Scientist: The target is the bacterial sulfur reduction protein DsrE: MASCRNPRGSRWGLRPGTVAPGGGEAFKPFFVEAAVAERYLLIITHAKDDEDRANAALAFAAALAADGHEVAIFFLFEGANLARRGVAETIAGRNYAPVRDLLPLLRDAKVELMVCGACAKTYAIGAAELIEGCKIVQIPTVTALMAGRQTLTF

The starting design is a 70-residue minibinder: GEEEIYREGARDLTPAERLFFDIVRRFFERAARKGDKREADELLEDLLSSSPDEKVVRRAREAMRRVLAQ

The predicted pose of the binder on its target:
């Protein structure tokens, strides 16, 4: 799996061996290149209803940010609860670090966190109950951000 | 070298713990290779702030502190 040990590690291209050892570190099978920073929007639609998907979405976000990509997250539907303090810290899928451990990574990477206002109202989530850095937004704000970004839905 | 330190730190971690360890390592290596050891150390503490007693957190801190000390 090219996702971990070495997919896109060191980015400066003059280091010997950065192409070779399938480690992915510029080091590479032909297919694996030094990463170019890209822009992503992740729409996350699950929380306690599907902890594996919710957890995987945030792990994906953290890994993309660790590779130097710009990441924005929009919590929608049931996913609005993933943006809620007290709930977010309890989410732990079967194969992922729990959300509580991922949140500092996202914060330090300055990942943009947004939650749908209609969904926050539906789940009675007030602004004071949101995880750090998360803002309530409306859909037009998000669709304006979609231009020039790859959008993934979890 | 550094690879051996990381390999020892990641020994016997579960797949979930290993994923976390590897993500933190990516953030850390980027900061450490920029040459400012104090900034890399500060980042490491911020990254590992939420669960200080968790096994994978302790191992990540130990491994990356050893890398800084080289």
């Amino acid at each position: 799996m090219a996702s971990c040990r070495n997919p896109r590690g060191s980015r400066w291209g003059l280091r010997p061996g950065t192409v070779a050892p399938g480690g992915g570190e510029a080091f590479k099978p032909f297919f694996v290149e030094a990463a170019v920073a890209e822009r992503y929007l992740l729409i996350i639609t699950h929380a306690k209803d599907d902890e594996d998907r919710a957890n995987a979405a945030l792990a994906f976000a953290a890994a993309l940010a660790a590779d130097g990509h710009e990441v924005a997250i929009f919590f929608l539907f049931e996913g609005a609860n993933l943006a809620r303090r007290g709930v977010a810290e309890t989410i732990a899928g079967r194969n992922y670090a729990p959300v509580r451990d991922l949140l500092p990574l996202l914060r330090d990477a300055k990942v943009e966190l947004m939650v749908c206002g209609a969904c926050a109202k539906t789940y009675a989530i007030g602004a004071a109950e949101l995880i750090e850095g998360c803002k309530i937004v409306q859909i037009p704000t998000v669709t304006a951000l979609m231009a020039g970004r790859q959008t993934l839905t979890f | 070298g550094e690879e051996e330190i990381y390999r020892e730190g990641a020994r016997d971690l579960t797949p979930a713990e290993r994923l976390f360890f590897d993500i933190v390592r990516r953030f850390f290596e980027r900061a450490a290779r920029k040459g400012d050891k104090r900034e890399a150390d500060e980042l490491l503490e911020d990254l590992l702030s939420s669960s200080p007693d968790e096994k994978v957190v302790r191992r990540a801190r130990e491994a990356m502190r050893r890398v800084l000390a080289q």

Where do they meet?

Colleague: Every structure and outcome here is a computed prediction, with no laboratory measurement behind it. The target offers an alanine-rich helix around Ala62 to Asp67, a loop from Asn95 to Ala97, and a helical stretch from Arg100 to Ala109. The binder's second helix lies across all three, and its third runs along target Pro104, Leu105 and Asp108.

Scientist: Could mutating binder Asp22 to Lys and Val24 to Met cost it some grip?

Colleague: No, the predicted grip stays about as before, so the start remains the incumbent, our best design so far. Position 22 has no steady target contact either way, and Met24 rests on target Leu105 as valine does. The pose shifts, trading some contacts for others.

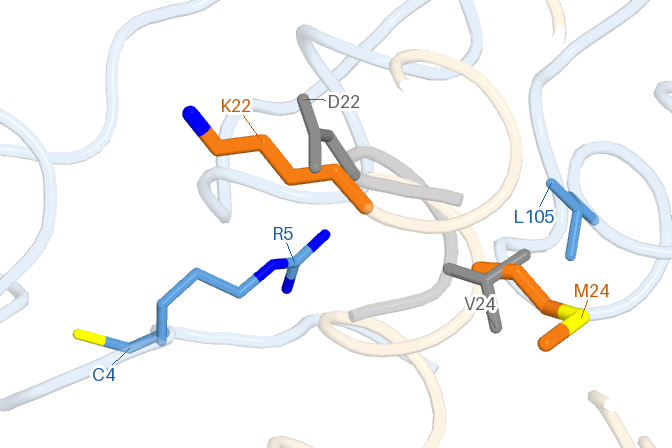
Val24 to Met and Asp22 to Lys near target Leu105, with old side chains gray, new ones orange and target residues blue. Dashes in these pictures mark polar contacts in a single prediction; the text goes by what most predictions agree on, which may be fewer bonds.

Scientist: Might a variant with Ile23 to Leu, Phe27 to Leu, Arg33 to Leu and Ser49 to Asp bind more poorly?

Colleague: Yes, far poorer binding is expected, with no reliable pose. In the incumbent, Ile23 covers target Ala62 and Ala63, and Phe27 covers Ala65, Ala66 and Ala109. Such small residues leave room for bulky partners, which leucines may fit less well, but four simultaneous mutations prevent assigning blame.

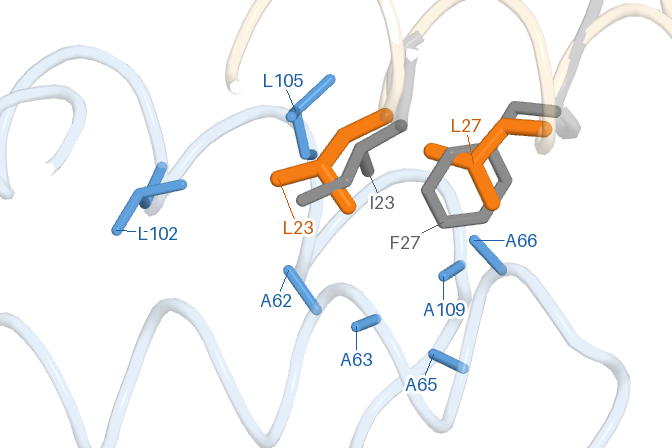
Ile23 to Leu and Phe27 to Leu, with target Ala62, Ala63, Ala65, Ala66 and Ala109.

Scientist: Tighter or looser binding after Leu19 to Phe and Leu47 to Gly?

Colleague: Much looser, by prediction, and the binder cannot be placed with confidence. Leu19 lies against target Tyr96, and Leu47 against target Leu105 and Asp108. Glycine removes that second side chain and tends to weaken helices, a plausible cause, though the new ring may also fit badly.

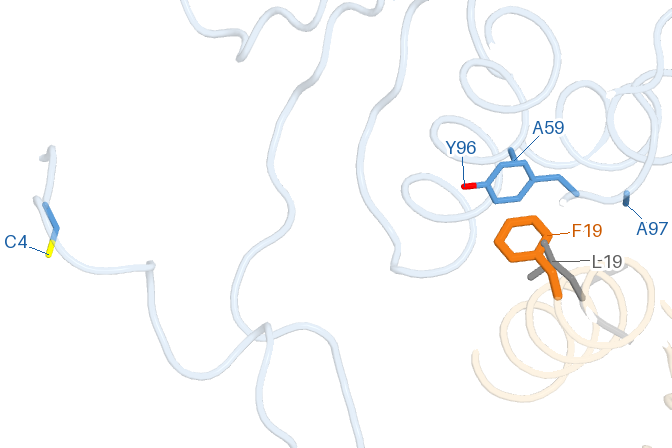
Leu19 to Phe beside target Tyr96 and Ala97.

Scientist: Does the variant with Phe20 to Leu, Asp46 to Arg and Ser51 to Asn lose or gain affinity?

Colleague: Neither, in the model. Arg46 turns a like-charge encounter with target Asp108 into a salt bridge. However, Leu20 loses phenylalanine's contact with target Leu105, Asn51 loses serine's hydrogen bond to target Asp101, and the pose moves. Gains and losses may cancel.

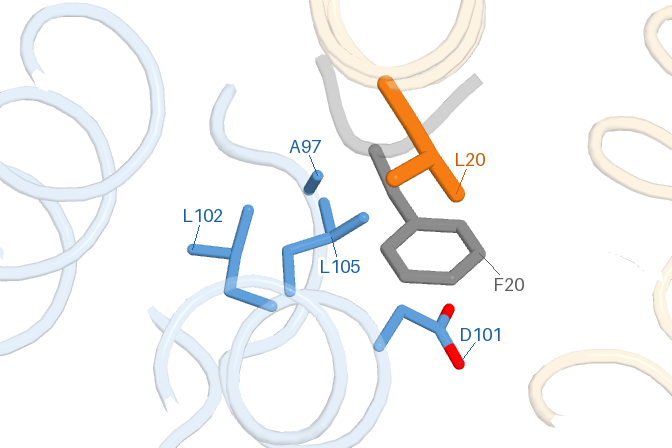
Phe20 to Leu among target Ala97, Asp101, Leu102 and Leu105.

Scientist: How should Ala16 to Ser, Leu19 to Val, Leu43 to Tyr and Glu54 to Met rank against the incumbent?

Colleague: Far below it in predicted binding, without a dependable pose. Ala16 and Leu19 both meet target Tyr96, so a more polar serine and a shorter valine could disturb that loop contact. Leu43 adjoins target Asp108 and Glu54 sits near target Asp101, so those mutations may contribute too.

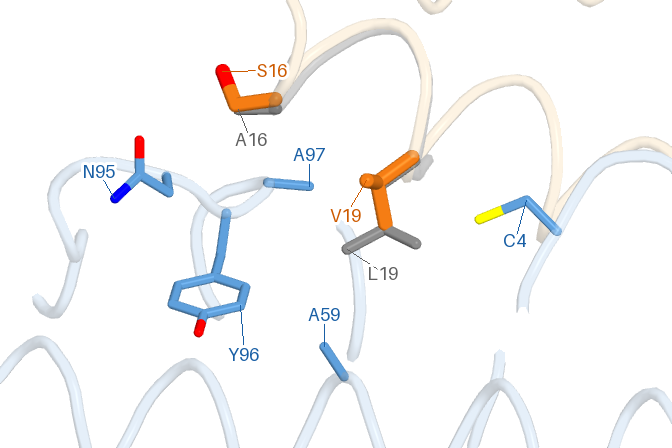
Ala16 to Ser and Leu19 to Val, overlaid on the earlier pose near target Asn95 and Tyr96.

Scientist: Could Ala16 to Ser, Arg26 to Gly, Phe27 to Trp and Asp46 to Arg loosen the binder's hold?

Colleague: Yes, the modelled hold loosens greatly, and no convincing arrangement emerges. Glycine cannot make Arg26's salt bridge with target Asp67, and tryptophan may be too large for Phe27's place. Arg46 was tolerated earlier, which points toward the other mutations.

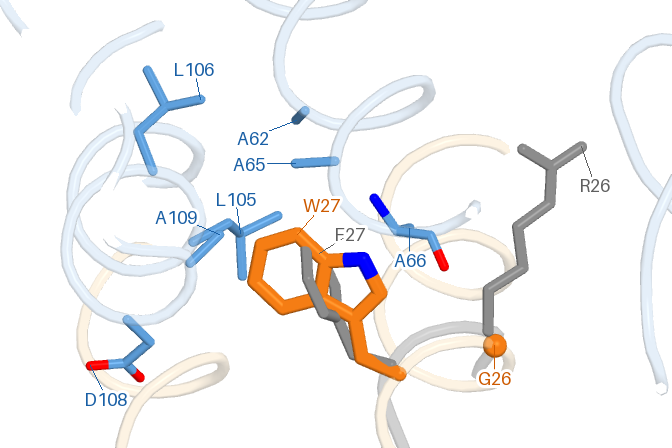
Phe27 to Trp and Arg26 to Gly, overlaid on the earlier pose by target Ala65, Ala66 and Ala109.

Scientist: Would Ala16 to Val, Arg26 to Lys, Phe27 to Tyr and Ser51 to Asn be expected to weaken binding?

Colleague: Yes, it should be much weaker, and the pose is uncertain. The mutations look conservative, but all four sit at the interface. Lysine keeps the charge that pairs with target Asp67 but changes its geometry, while tyrosine brings a hydroxyl toward the target's nonpolar alanines. Either could matter.

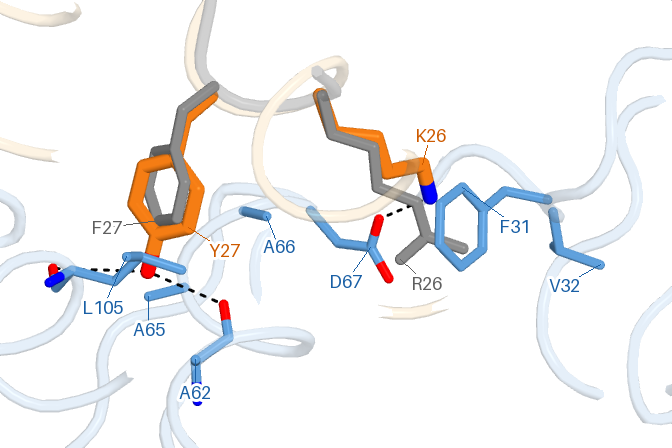
Phe27 to Tyr and Arg26 to Lys near target Ala65, Ala66 and Asp67.

Scientist: Tighter or looser after Leu19 to Gln, Asp41 to Glu and Glu42 to Arg?

Colleague: Tighter, the model predicts, and this becomes the incumbent. Gln19 lies on target Tyr96 just as leucine does, and positions 41 and 42 make no steady target contact before or after. The contacts don't explain the gain, nor which mutation delivers it.

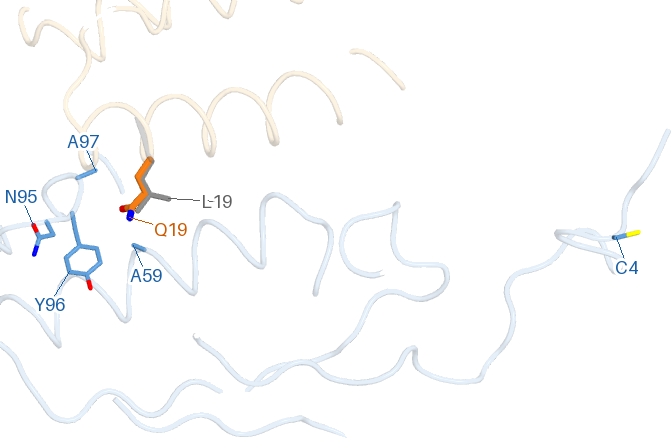
Leu19 to Gln beside target Asn95, Tyr96 and Ala97.

Scientist: Is affinity lost or gained with Val24 to Trp and Ser51 to Leu?

Colleague: Predicted affinity is about unchanged, so neither is kept. The pose shifts, and Trp24 lacks valine's contact with target Leu105. Leu51 exchanges hydrogen bonds to target Arg100 and Asp101 for packing against Asp101 and Pro104, suggesting that this loop position has some latitude.

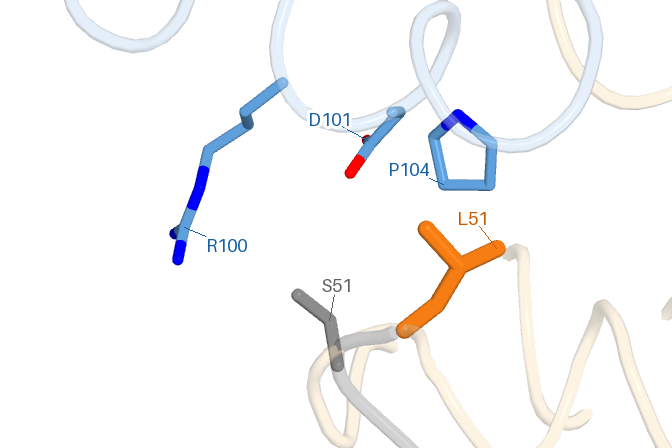
Ser51 to Leu by target Arg100, Asp101 and Pro104, with the old binder overlaid on the new pose.

Scientist: Where does a variant with Asp46 to Trp and Val57 to His rank?

Colleague: Far below the incumbent in computed binding, with no trustworthy placement. Removing the negative charge near target Asp108 sounds helpful, but a broad, rigid ring may not fit where flexible arginine can. Val57 has no steady target contact, so any harm from histidine could be indirect.

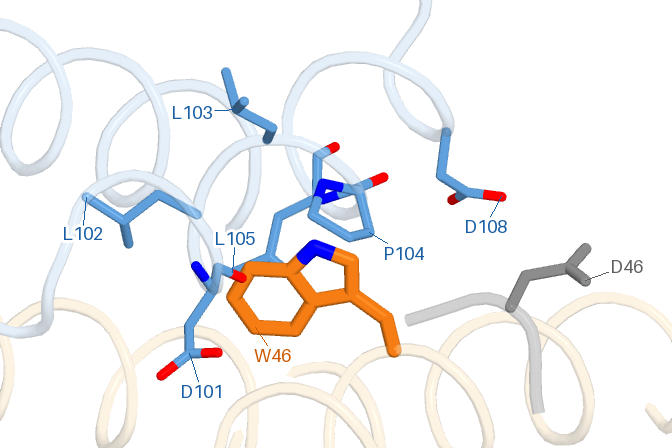
Asp46 to Trp, overlaid on the earlier pose near target Pro104, Leu105 and Asp108.

Scientist: Could Ala16 to Trp, Phe27 to Arg and Val57 to Tyr cost some grip?

Colleague: Yes, much of the predicted grip goes, along with any clear pose. Phe27 now covers target Leu105 as well as three alanines, an unwelcoming surface for a charge. Tryptophan also demands far more room than Ala16 takes against the target loop. Neither effect is isolated.

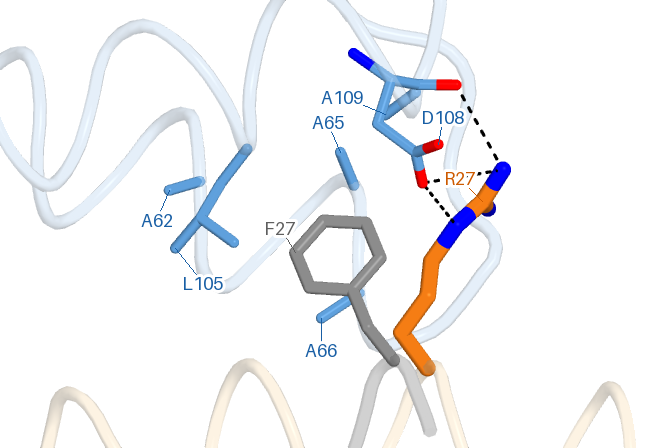
Phe27 to Arg among target Ala65, Ala66, Leu105 and Ala109.

Scientist: Might the variant with Ala16 to Val and Glu54 to Thr bind more poorly?

Colleague: Yes, poorer binding is expected. Val16 still touches target Asn95 and Tyr96, and Thr54 removes a like charge near target Asp101. But the pose shifts, and despite new hydrogen bonds elsewhere, Ile23 leaves target Ala63 and Ser51 loses its bond to Asp101. Valine's extra bulk may nudge the helix.

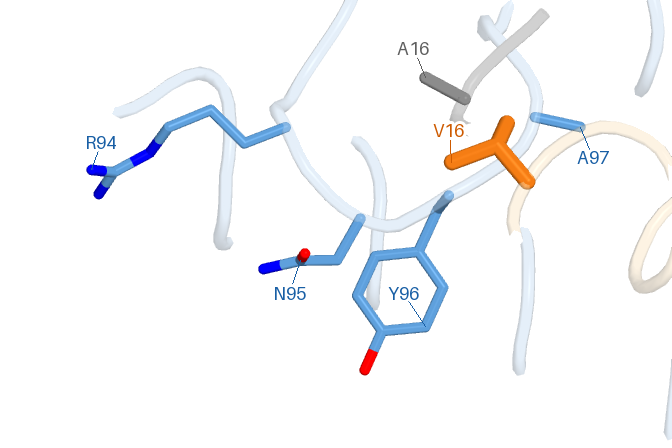
Ala16 to Val against target Asn95 and Tyr96.

Scientist: Tighter or looser with Arg26 to Met and Glu54 to Asp?

Colleague: Looser, as modelled. Met26 lies against target Ala66 and Asp67 but cannot form the salt bridge, while Asp54 keeps the like charge near target Asp101. The lost bridge is a plausible cause, although the Ile23 and Ser51 contacts lost in the previous variant go here too.

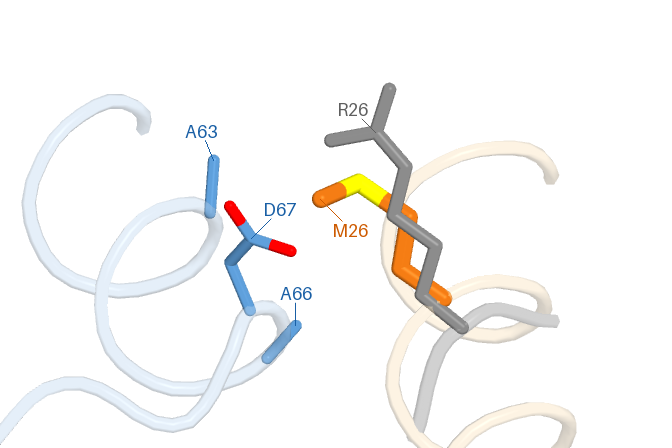
Arg26 to Met beside target Ala66 and Asp67.

Scientist: Do Arg30 to His and Leu47 to Glu lower or raise affinity?

Colleague: They lower predicted affinity sharply, leaving no credible pose. Arg30 only grazes the target, whereas Leu47 sits on target Leu105 and Asp108. Glutamate would put a negative charge beside both a hydrophobic residue and another acid, making it the likelier culprit.

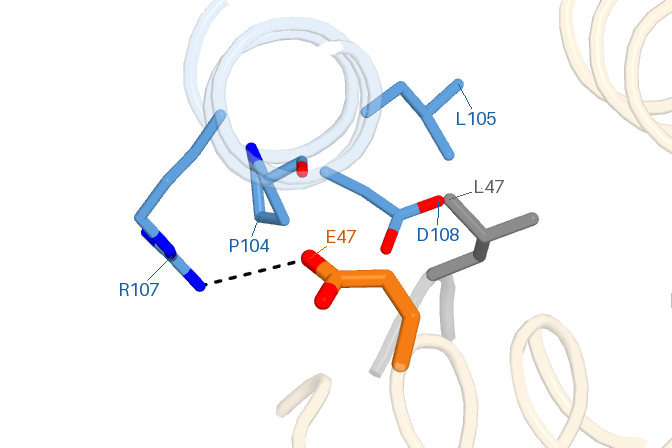
Leu47 to Glu near target Pro104, Leu105 and Asp108.

Scientist: How should Arg30 to Lys with Leu43 to Ile rank?

Colleague: Far below the incumbent, according to the prediction. Lys30 gains a hydrogen bond to the backbone of target Ala65, but Ile43 only brushes target Asp108, where leucine packs, and Phe20 loses target Leu105. These modest changes hardly explain so large a drop.

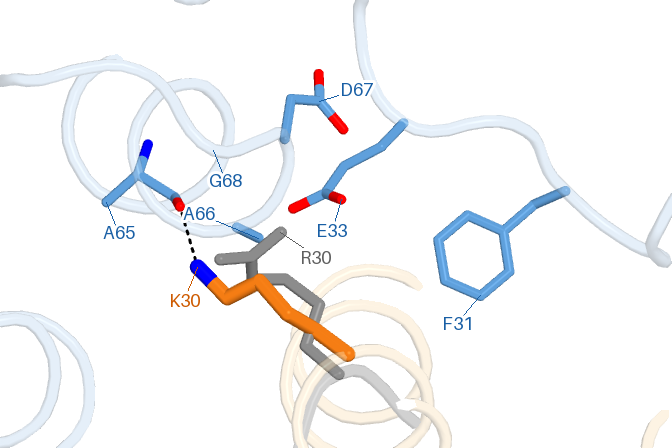
Arg30 to Lys near target Ala65, Ala66, Asp67 and Gly68.

Scientist: Could Glu17 to Gln and Ala32 to Lys loosen the grip?

Colleague: No, the predicted grip tightens, giving a new incumbent. Neither position steadily touches the target, before or after. Elsewhere, Gln19 gains a hydrogen bond to the backbone of target Ala97 and Pro15 meets target Asn95, while some hydrophobic contacts lapse. That bond also appears in poorer variants, so the benefit is unexplained and probably indirect.

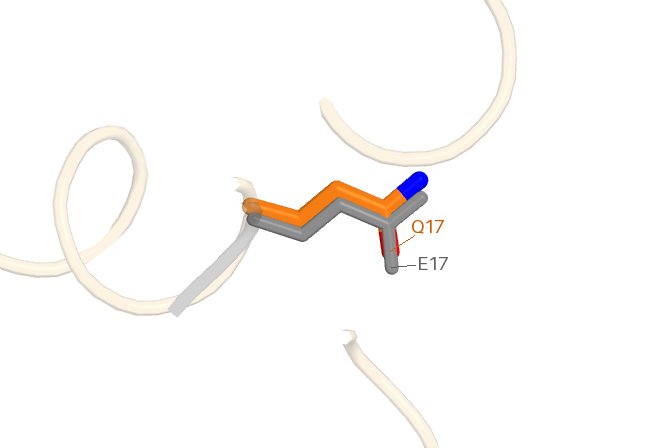
Glu17 to Gln, with the old binder overlaid on the new pose and no target residue close enough to draw.

Scientist: Might Arg7 to Glu, Gly9 to Leu, Leu43 to Arg and Ser50 to Val make binding poorer?

Colleague: No, this variant should bind better, and it becomes the incumbent. Leu43 has by now no steady target contact, whereas Arg43 packs against target Asp108 and forms a salt bridge with it. Val50 offers target Pro104 a more hydrophobic partner than serine, and Leu47 now reaches that proline too. Positions 7 and 9 stay off the interface, though replacing glycine may steady the first helix. The four share the credit.

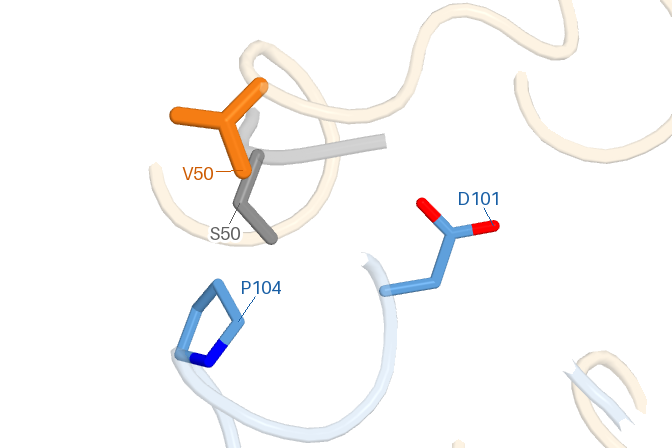
Ser50 to Val beside target Asp101 and Pro104.

Scientist: Which design is best overall?

Colleague: That last variant, which also carries Gln19, Glu41, Arg42, Gln17 and Lys32 from earlier. It is predicted to bind far better than the start, with a confidently modelled interface. Its sequence is: GEEEIYEELARDLTPAQRQFFDIVRRFFERAKRKGDKREAERRLEDLLSVSPDEKVVRRAREAMRRVLAQ

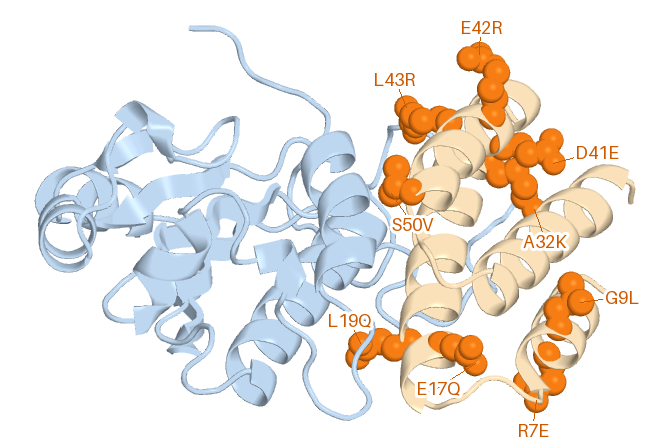
The final complex, with the target pale blue, the binder pale orange and side chains differing from the start as orange spheres.

Scientist: So what does this target want from a binder?

Colleague: The predictions favor a hydrophobic core of binder Phe20, Ile23, Phe27 and Leu47 over the target's alanines and Leu105, with Val50 on target Pro104. At the edges, they favor arginines at binder positions 26 and 43, paired with target Asp67 and Asp108. Against the target loop, they favor a small Ala16, and Gln19, which can both pack on Tyr96 and bond to the Ala97 backbone. Binder Ser51 bonds to target Asp101, but appears more replaceable.

They argue against enlarging Ala16, giving up Arg26, replacing Phe27, or putting glycine or an acid at binder position 47. Every such variant is predicted to bind worse, though each carries other mutations, so these are patterns rather than isolated effects.